Editing a minibinder against a PadR family regulator

The target is a PadR family transcriptional regulator from Couchioplanes caeruleus, and the binder is a 68-residue minibinder. All structures and outcomes here are computed, and none has been measured in an experiment.

Target sequence: MDTTQLLKGVLDLAVLAALREDDGYGYDILRRLRTAGLAEVGDASVYGTLRRLFNAGLLNTYVVPSIEGPHRKYYALNSAGQAELERSGKIWNEFASTMNDLLCERGTA

Starting binder: GKIELIGFYKDEYGLTVSVKNPELALKKLRYLLRDYKIKIEVQQEGDNFIVNIISKDAIEITAEDLLQ

Backbone model:
């Protein structure tokens, strides 16, 4: 099992969490994730995750037209996306607590 | 030439690749996916080009197929 396989399910939640802060285009989201500590996350994975979340009905998109620069496709959580973030976040917190307990049972304090 | 493959992501709805040379990548992808009904979107992000391929059918190609 490599790091990419481990990140699959986590990346969905991470992208939703990044969009809770603010709308963003794909590179924006990539930078937020790397800054938060997911330094090895790749651009194809983030853009692919955004595509999947959009196709699942969790995101809206819009294009910001520009006369002098590239038009950018922005992603935003819709109502379903916000609800999914909250639901999955709770599941993650419970899972992470369980895994931390299993992995750190050597502590005696 | 060479495809400089930076990233490869695949799910049941499609394929996303990140490359330095989109023309070569598109040529190979069009051949490998010639029997699929696909929609292709390309966008430049910094020094990389993101190729999004949307398909209603699961795509069976791998990163190794693309690099050959």
């Amino acid at each position: 099992m490599d790091t990419t396989q481990l990140l699959k399910g986590v990346l969905d939640l991470a992208v939703l969490a990044a969009l809770r802060e603010d709308d963003g285009y794909g590179y924006d989201i990539l930078r937020r994730l790397r800054t938060a500590g997911l330094a090895e996350v790749g651009d194809a994975s983030v853009y692919g995750t955004l595509r999947r979340l959009f196709n699942a009905g969790l995101l809206n998109t819009y294009v910001v037209p520009s006369i002098e620069g590239p038009h950018r496709k922005y992603y935003a959580l819709n109502s379903a996306g916000q609800a999914e973030l909250e639901r999955s976040g709770k599941i993650w917190n419970e899972f992470a607590s369980t895994m931390n307990d299993l992995l750190c049972e050597r502590g005696t304090a | 030439g060479k495809i400089e493959l930076i990233g490869f992501y695949k799910d049941e709805y499609g394929l996303t690749v990140s490359v330095k040379n989109p023309e070569l990548a598109l040529k190979k992808l069009r051949y490998l996916l010639r029997d699929y009904k696909i929609k292709i979107e390309v966008q430049q992000e910094g020094d990389n080009f993101i190729v999004n391929i949307i398909s209603k059918d699961a795509i069976e190609i791998t990163a190794e197929d693309l690099l050959q």

The site centres on a target helix bearing D43, A44, S45, Y47, G48, R51 and R52, with Y27 on another helix and R72 and K73 on a strand. The binder faces it with four strands and their loops. Each step edits the baseline, meaning the best design so far, and is compared with it.

Do E41Q and N52K leave binding intact? No, they are predicted to impair it. In the binder's third strand, E41 forms a salt bridge with target K73, which neutral glutamine cannot keep. Binder N52, in the fourth strand, only grazes target Y47 and R51, and lysine would put a positive charge near that arginine. The variant has no reliable pose, so these charge effects are inferences. The starting design remains the baseline.

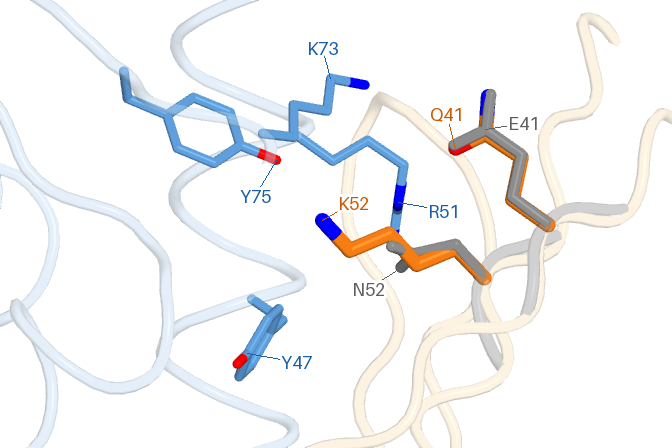
E41Q and N52K laid onto the earlier pose near target Y47, R51 and K73, with old side chains gray, new ones orange and target residues blue. Dashes in these pictures mark polar contacts in a single prediction; the text goes by what most predictions agree on, which may be fewer bonds.

Which binds more tightly, the baseline or a variant with Y9A and E45Q? The baseline, by prediction. Binder Y9, in the first strand, lies against target A44, S45 and G48 and hydrogen bonds to R52. Binder E45, in a loop, contacts target Y27 and Y47 and pairs with R72. Losing the ring, the charge or both could explain the result, though the variant cannot be placed with confidence. Neither edit is kept.

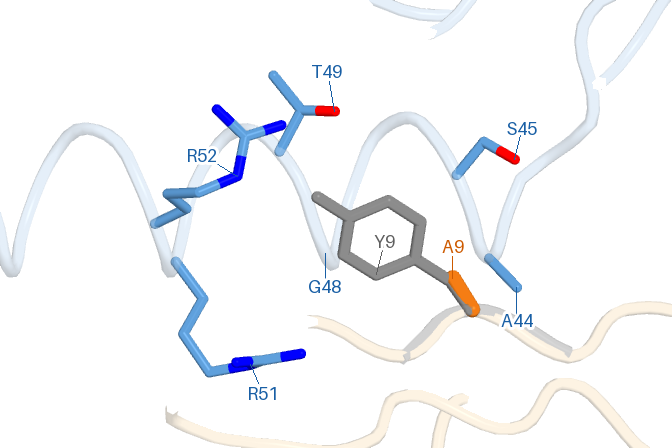
Y9A laid onto the earlier pose beside target A44, S45, G48 and R52.

Does a variant with G46P and N52F bind more tightly than the baseline? Yes, far more tightly in the prediction. Binder F52 rests against target Y47 and R51, which asparagine only grazed. In the loop, binder P46 lightly touches target P70 and R72, where glycine had no steady contact, and it may stiffen the turn.

Elsewhere, binder E41 gains a salt bridge to target R51 and binder Q44 settles against target P70. Binder D11 and T16 lose their bonds to that same arginine, and binder E45 loses its bridge to target R72. Neither edit can be credited alone, and both enter the baseline.

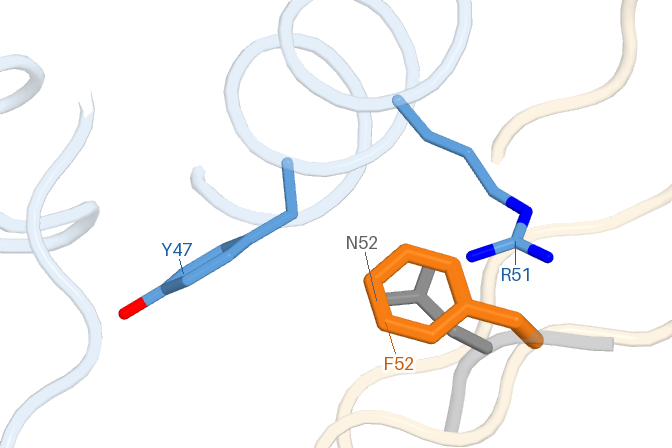
N52F beside target Y47 and R51.

Should we worry that I6V and Q44K might harm binding? Yes, it is predicted to worsen. Binder position 6, in the first strand, brushes target D43 with either side chain. In the third strand, binder Q44 lies against target P70, whereas lysine finds no lasting partner. That lost contact is a plausible cause, though the shorter valine may also matter. The baseline stands.

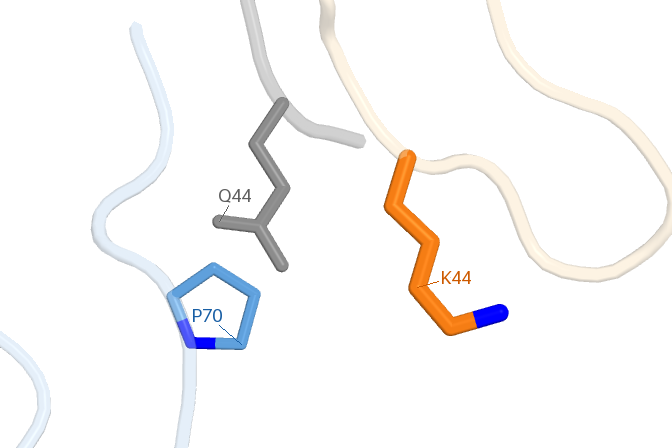
Q44K near target P70.

With G7F and T16I, does the binder hold the target more tightly than the baseline does? No, predicted binding is much weaker, and no dependable pose emerges. Binder G7, in the first strand, sits just within reach of target D43 and A44. Binder T16, in the second, fits against target A44, Y47 and G48. Both replacements add bulk where the sheet approaches the helix closely, so crowding is a reasonable guess. Both are dropped.

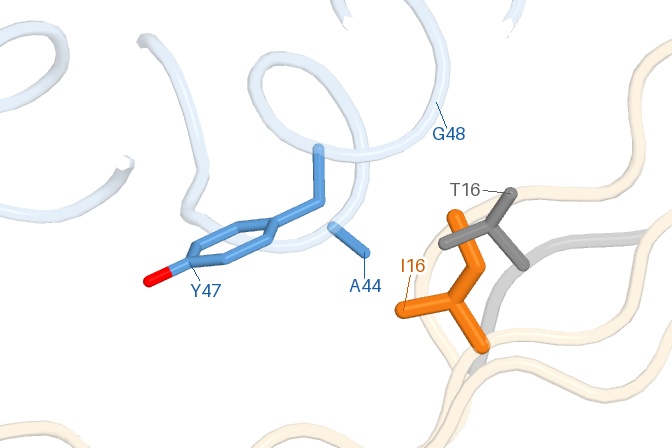
T16I beside target A44, Y47 and G48.

After Y9E and S18D, does the binder bind more or less avidly? Much less avidly, the prediction says, with no settled pose. Glutamate removes the binder's Y9 ring from its bed on target A44, S45 and G48. Binder S18, in the second strand, hydrogen bonds to target D43, and aspartate would replace that donor with a like charge. Either change could be costly, and neither is carried forward.

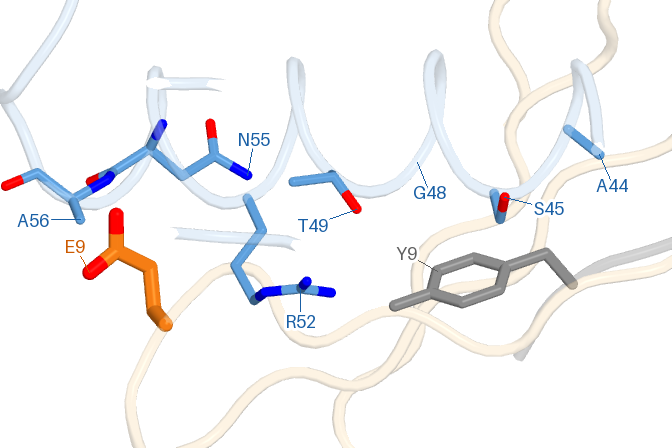
Y9E laid onto the earlier pose near target A44, S45, G48 and R52.

Does binding survive E41F and I50Y? It is predicted to suffer badly. In this baseline, binder E41 pairs with target R51, and binder I50, in the fourth strand, presses against target Y47. Phenylalanine cannot form the salt bridge, and tyrosine may be too large for the isoleucine's space. Without a trustworthy pose the two explanations cannot be separated. The baseline is unchanged.

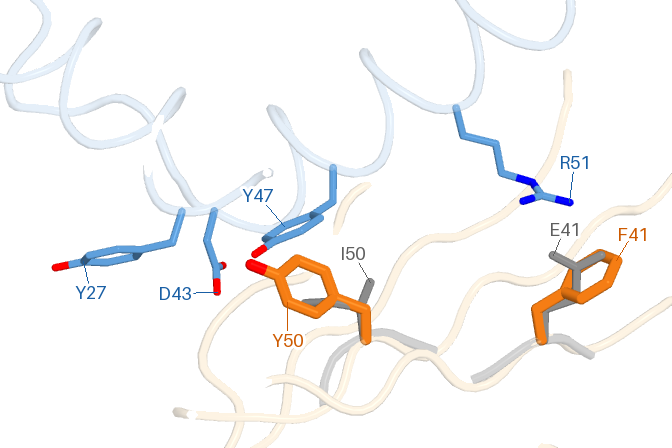
I50Y and E41F laid onto the earlier pose near target Y27, D43, Y47 and R51.

Set a variant with E45D and F52D beside the baseline: which binds more tightly? The variant is predicted to. Binder D45 keeps the glutamate's packing and hydrogen bond with target Y47, and adds contact with Y27 and a salt bridge to R72. Binder D52 trades the ring's packing on target Y47 and R51 for a salt bridge to R51.

Binder D11 and T16 regain their bonds to target R51, while binder E41 switches from that arginine to K73. Binder T16 also loses packing on target Y47 and G48. It seems that R51 can be met by either a ring or an acid, although the gain belongs to the pair of edits. Both join the baseline.

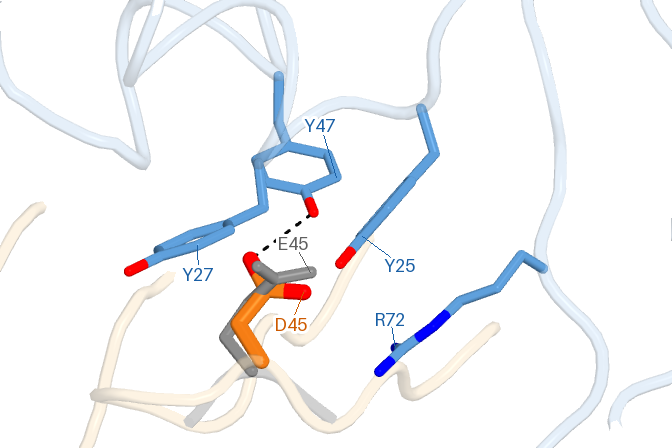
E45D among target Y25, Y27, Y47 and R72, with the old binder laid onto the new pose.

Do Y13N and K37D make the binder bind more tightly than the baseline? No, predicted binding is about the same. Both positions are in binder loops, and neither original residue has a steady target contact. The new N13 just reaches target R51 and N55, while binder D37 still has no partner. These positions appear peripheral, and the edits are not kept.

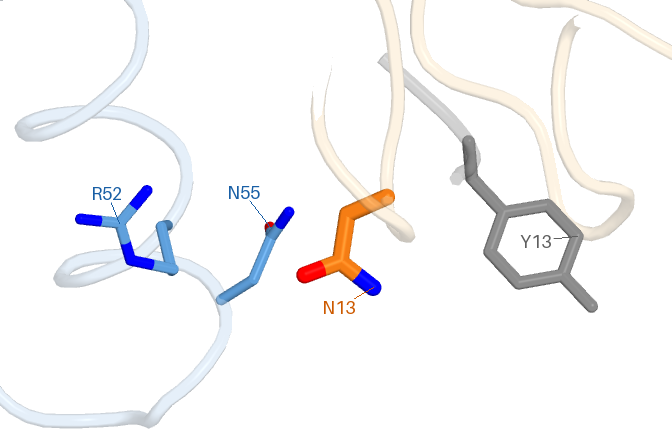
Y13N near target R52 and N55.

Is there reason to fear for binding with G14A and D47L? Yes, it is expected to weaken. Binder position 14, in the second strand, skims target R51 before and after. In the loop, binder L47 lies against target Y27, which aspartate hardly reached. However, binder D45 now comes close to the like charge of target D43, and binder I50 loses its contact with that residue. These shifts may outweigh the new packing. The baseline stays.

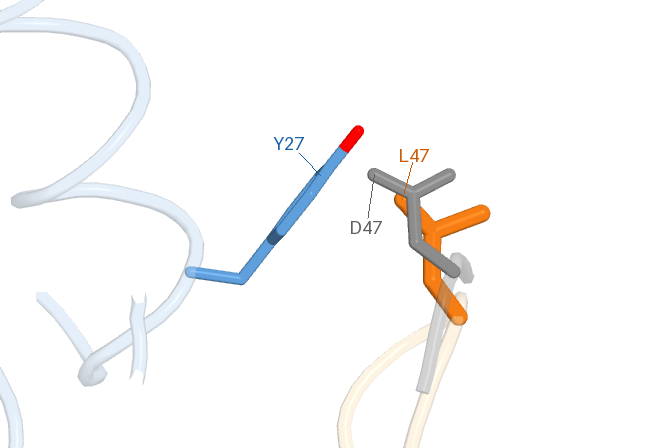
D47L beside target Y27.

Against this target, does a variant with D11E and D45S outdo the baseline? No, computed binding is essentially unchanged. In the first strand, binder D11 pairs with target R51, and the longer glutamate pairs with both R51 and R52 while leaning on the latter. Binder S45 still touches target Y27 but gives up the aspartate's contacts with Y47 and R72. The backbone of binder Q44 also loses a hydrogen bond to target R72. Gains and losses may cancel, and neither edit is adopted.

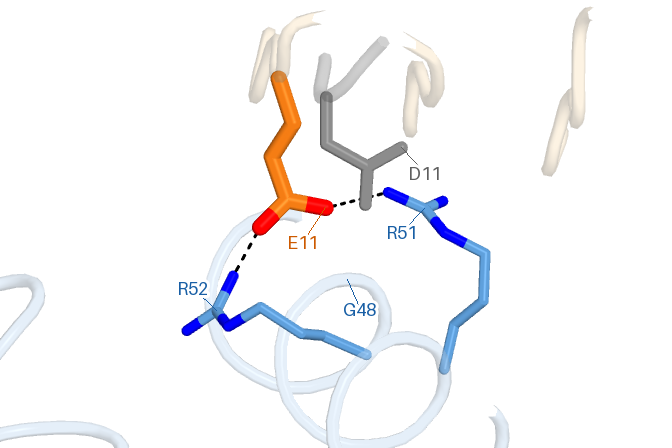
D11E near target G48, R51 and R52.

Do P46F and N48Y make binding more or less avid? Far less avid, by prediction, and the variant finds no convincing pose. In the binder's loop, P46 now rests on target Y27 and N48 hydrogen bonds to target D43. Large rings here could reshape the turn and displace that bond. Both edits are discarded.

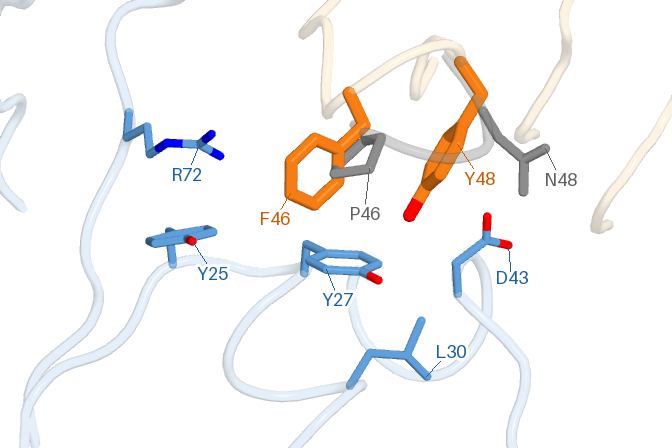
P46F and N48Y near target Y25, Y27, D43 and R72.

Is binding preserved with Y9S and I53D? No, it is predicted to fall sharply, leaving the pose uncertain. Serine has a hydroxyl but cannot cover target A44, S45 and G48 or reach R52 as binder Y9 does. Binder I53 has only a glancing contact with target R51, yet an aspartate in this fourth-strand position could unsettle the sheet. The baseline is retained.

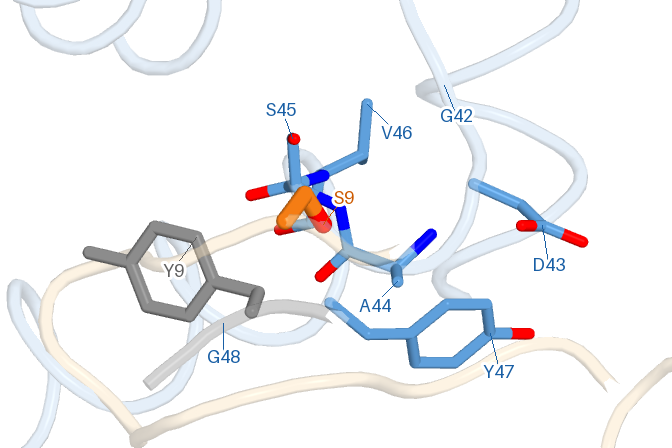
Y9S laid onto the earlier pose along the target stretch containing A44, S45 and G48.

Between the baseline and a variant with Q43E and I54Y, which is the tighter binder? The variant, according to the prediction. In the third strand, binder Q43 only brushes target Y47 and K73, whereas glutamate forms a salt bridge with R72. In the fourth, binder Y54 keeps the isoleucine's packing on target R51, extends it to N55 and hydrogen bonds to K73. Binder D11 also gains contact with target R52. Both edits plausibly help by engaging the target's basic residues, and both enter the baseline.

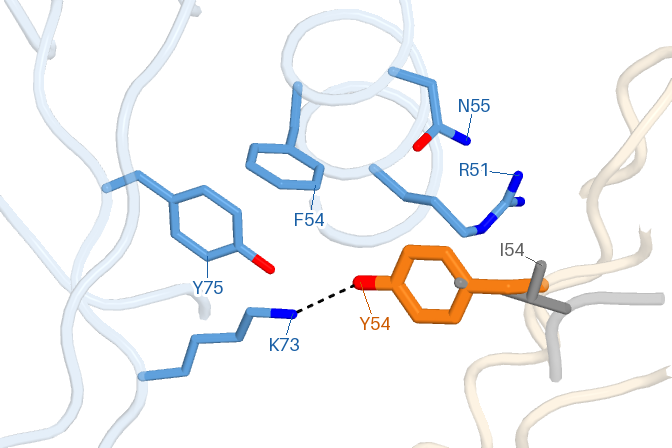
I54Y among target R51, F54, N55, K73 and Y75.

Does a variant with S18E and E41G bind more tightly than the baseline? No, it is predicted to bind far less tightly, and its placement is unresolved. Glutamate at binder position 18 would face target D43 with a like charge in place of a hydrogen bond donor. Glycine at binder position 41 removes the bridge to target K73 and may loosen the strand. Neither edit is kept.

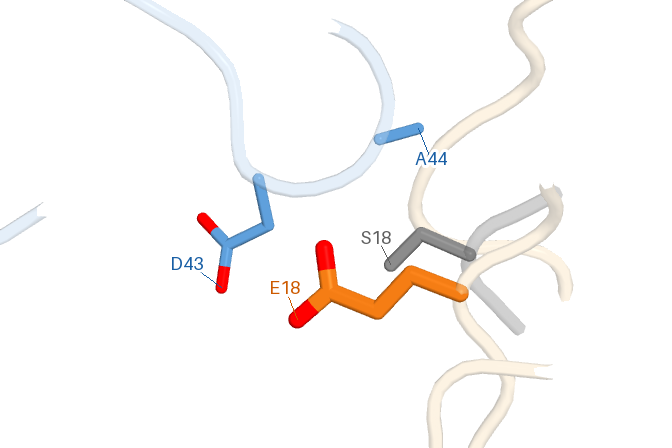
S18E near target D43 and A44.

Should D11A and S18N be a concern? Yes, modelled binding is much worse, with no firm pose. Alanine removes binder D11's salt bridge to target R51 and probably its contact with R52. Asparagine at binder position 18 could still donate a hydrogen bond to target D43, but it is bulkier than serine. If that position contributes to the loss, fit may matter as well as charge. The baseline holds.

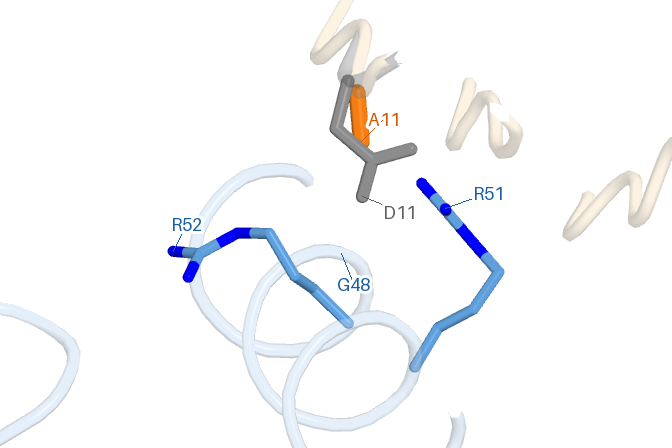
D11A laid onto the earlier pose near target G48, R51 and R52.

With F8L and D11I, is the target bound more tightly than by the baseline? No, much more weakly in the prediction, and no reliable pose is found. Binder F8, in the first strand, makes little contact with target A44, so any effect of leucine may act through the fold. Isoleucine at binder position 11 offers no charge to target R51. Both variants lacking an acid here fare badly, which suggests the charge matters, though each carries another edit. These edits are dropped.

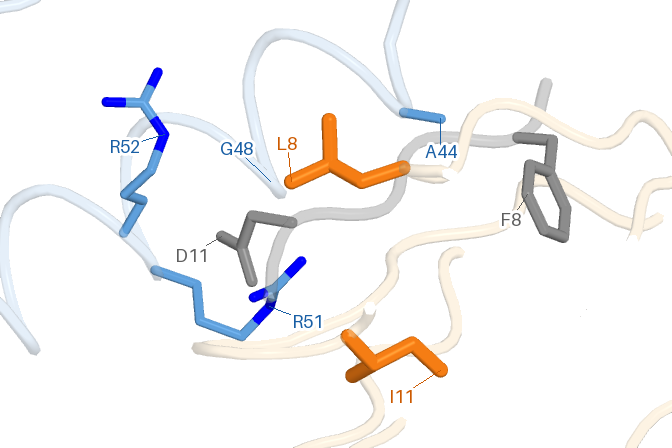
D11I and F8L laid onto the earlier pose near target A44, G48, R51 and R52.

After S18E and P46Y, is binding more or less avid? Much less avid, the model indicates, and it cannot place the binder securely. Binder E18 would again confront target D43, while tyrosine replaces the compact binder P46 against target Y27. Each change resembles one from an earlier loss, so either could be responsible. Neither is carried forward.

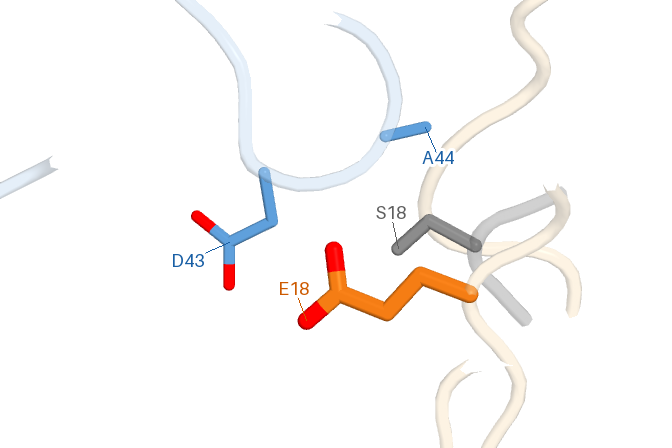
S18E beside target D43 and A44.

The best design overall is the baseline reached with Q43E and I54Y, which also carries E45D, G46P and N52D relative to the start. It is predicted to bind far better than the starting design, and its interface is modelled with confidence.

Final binder: GKIELIGFYKDEYGLTVSVKNPELALKKLRYLLRDYKIKIEVEQDPDNFIVDIYSKDAIEITAEDLLQ

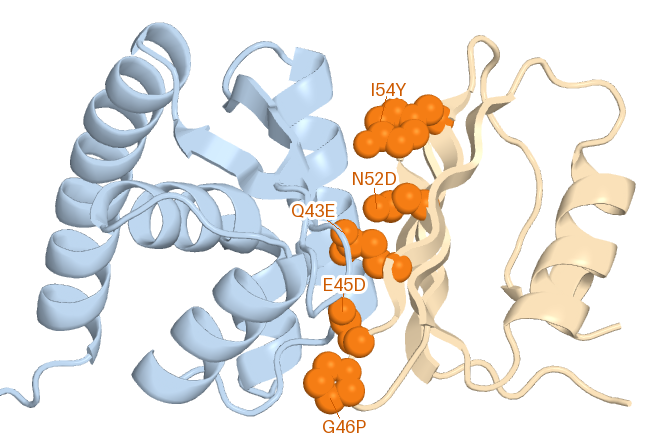
The final complex, with the target pale blue, the binder pale orange and side chains that differ from the start shown as orange spheres.

What does this target want from a binder? Since the edits came in pairs, the preferences at single positions are inferred. The predictions favor acids facing the target's basic residues: binder D11 and D52 at R51, binder E41 at K73, and binder E43 and D45 at R72. Glutamate also appears acceptable at binder position 11, and serine at 45 is tolerated in its company.

For packing, the predictions favor binder Y9 over target A44, S45 and G48, with its hydroxyl reaching R52, and binder Y54 along target R51 and N55, bonded to K73. They favor modest side chains near target Y47, namely binder T16 and I50, and binder P46 against target Y27. Target D43 is best met by small neutral donors, binder S18 and N48.

The changes to avoid, on these predictions, are removing the binder's Y9 ring, losing its acids at 11 or 41, placing an acid or a larger residue at 18, and adding bulk at 7, 16, 48 or 50 or a large ring at 46.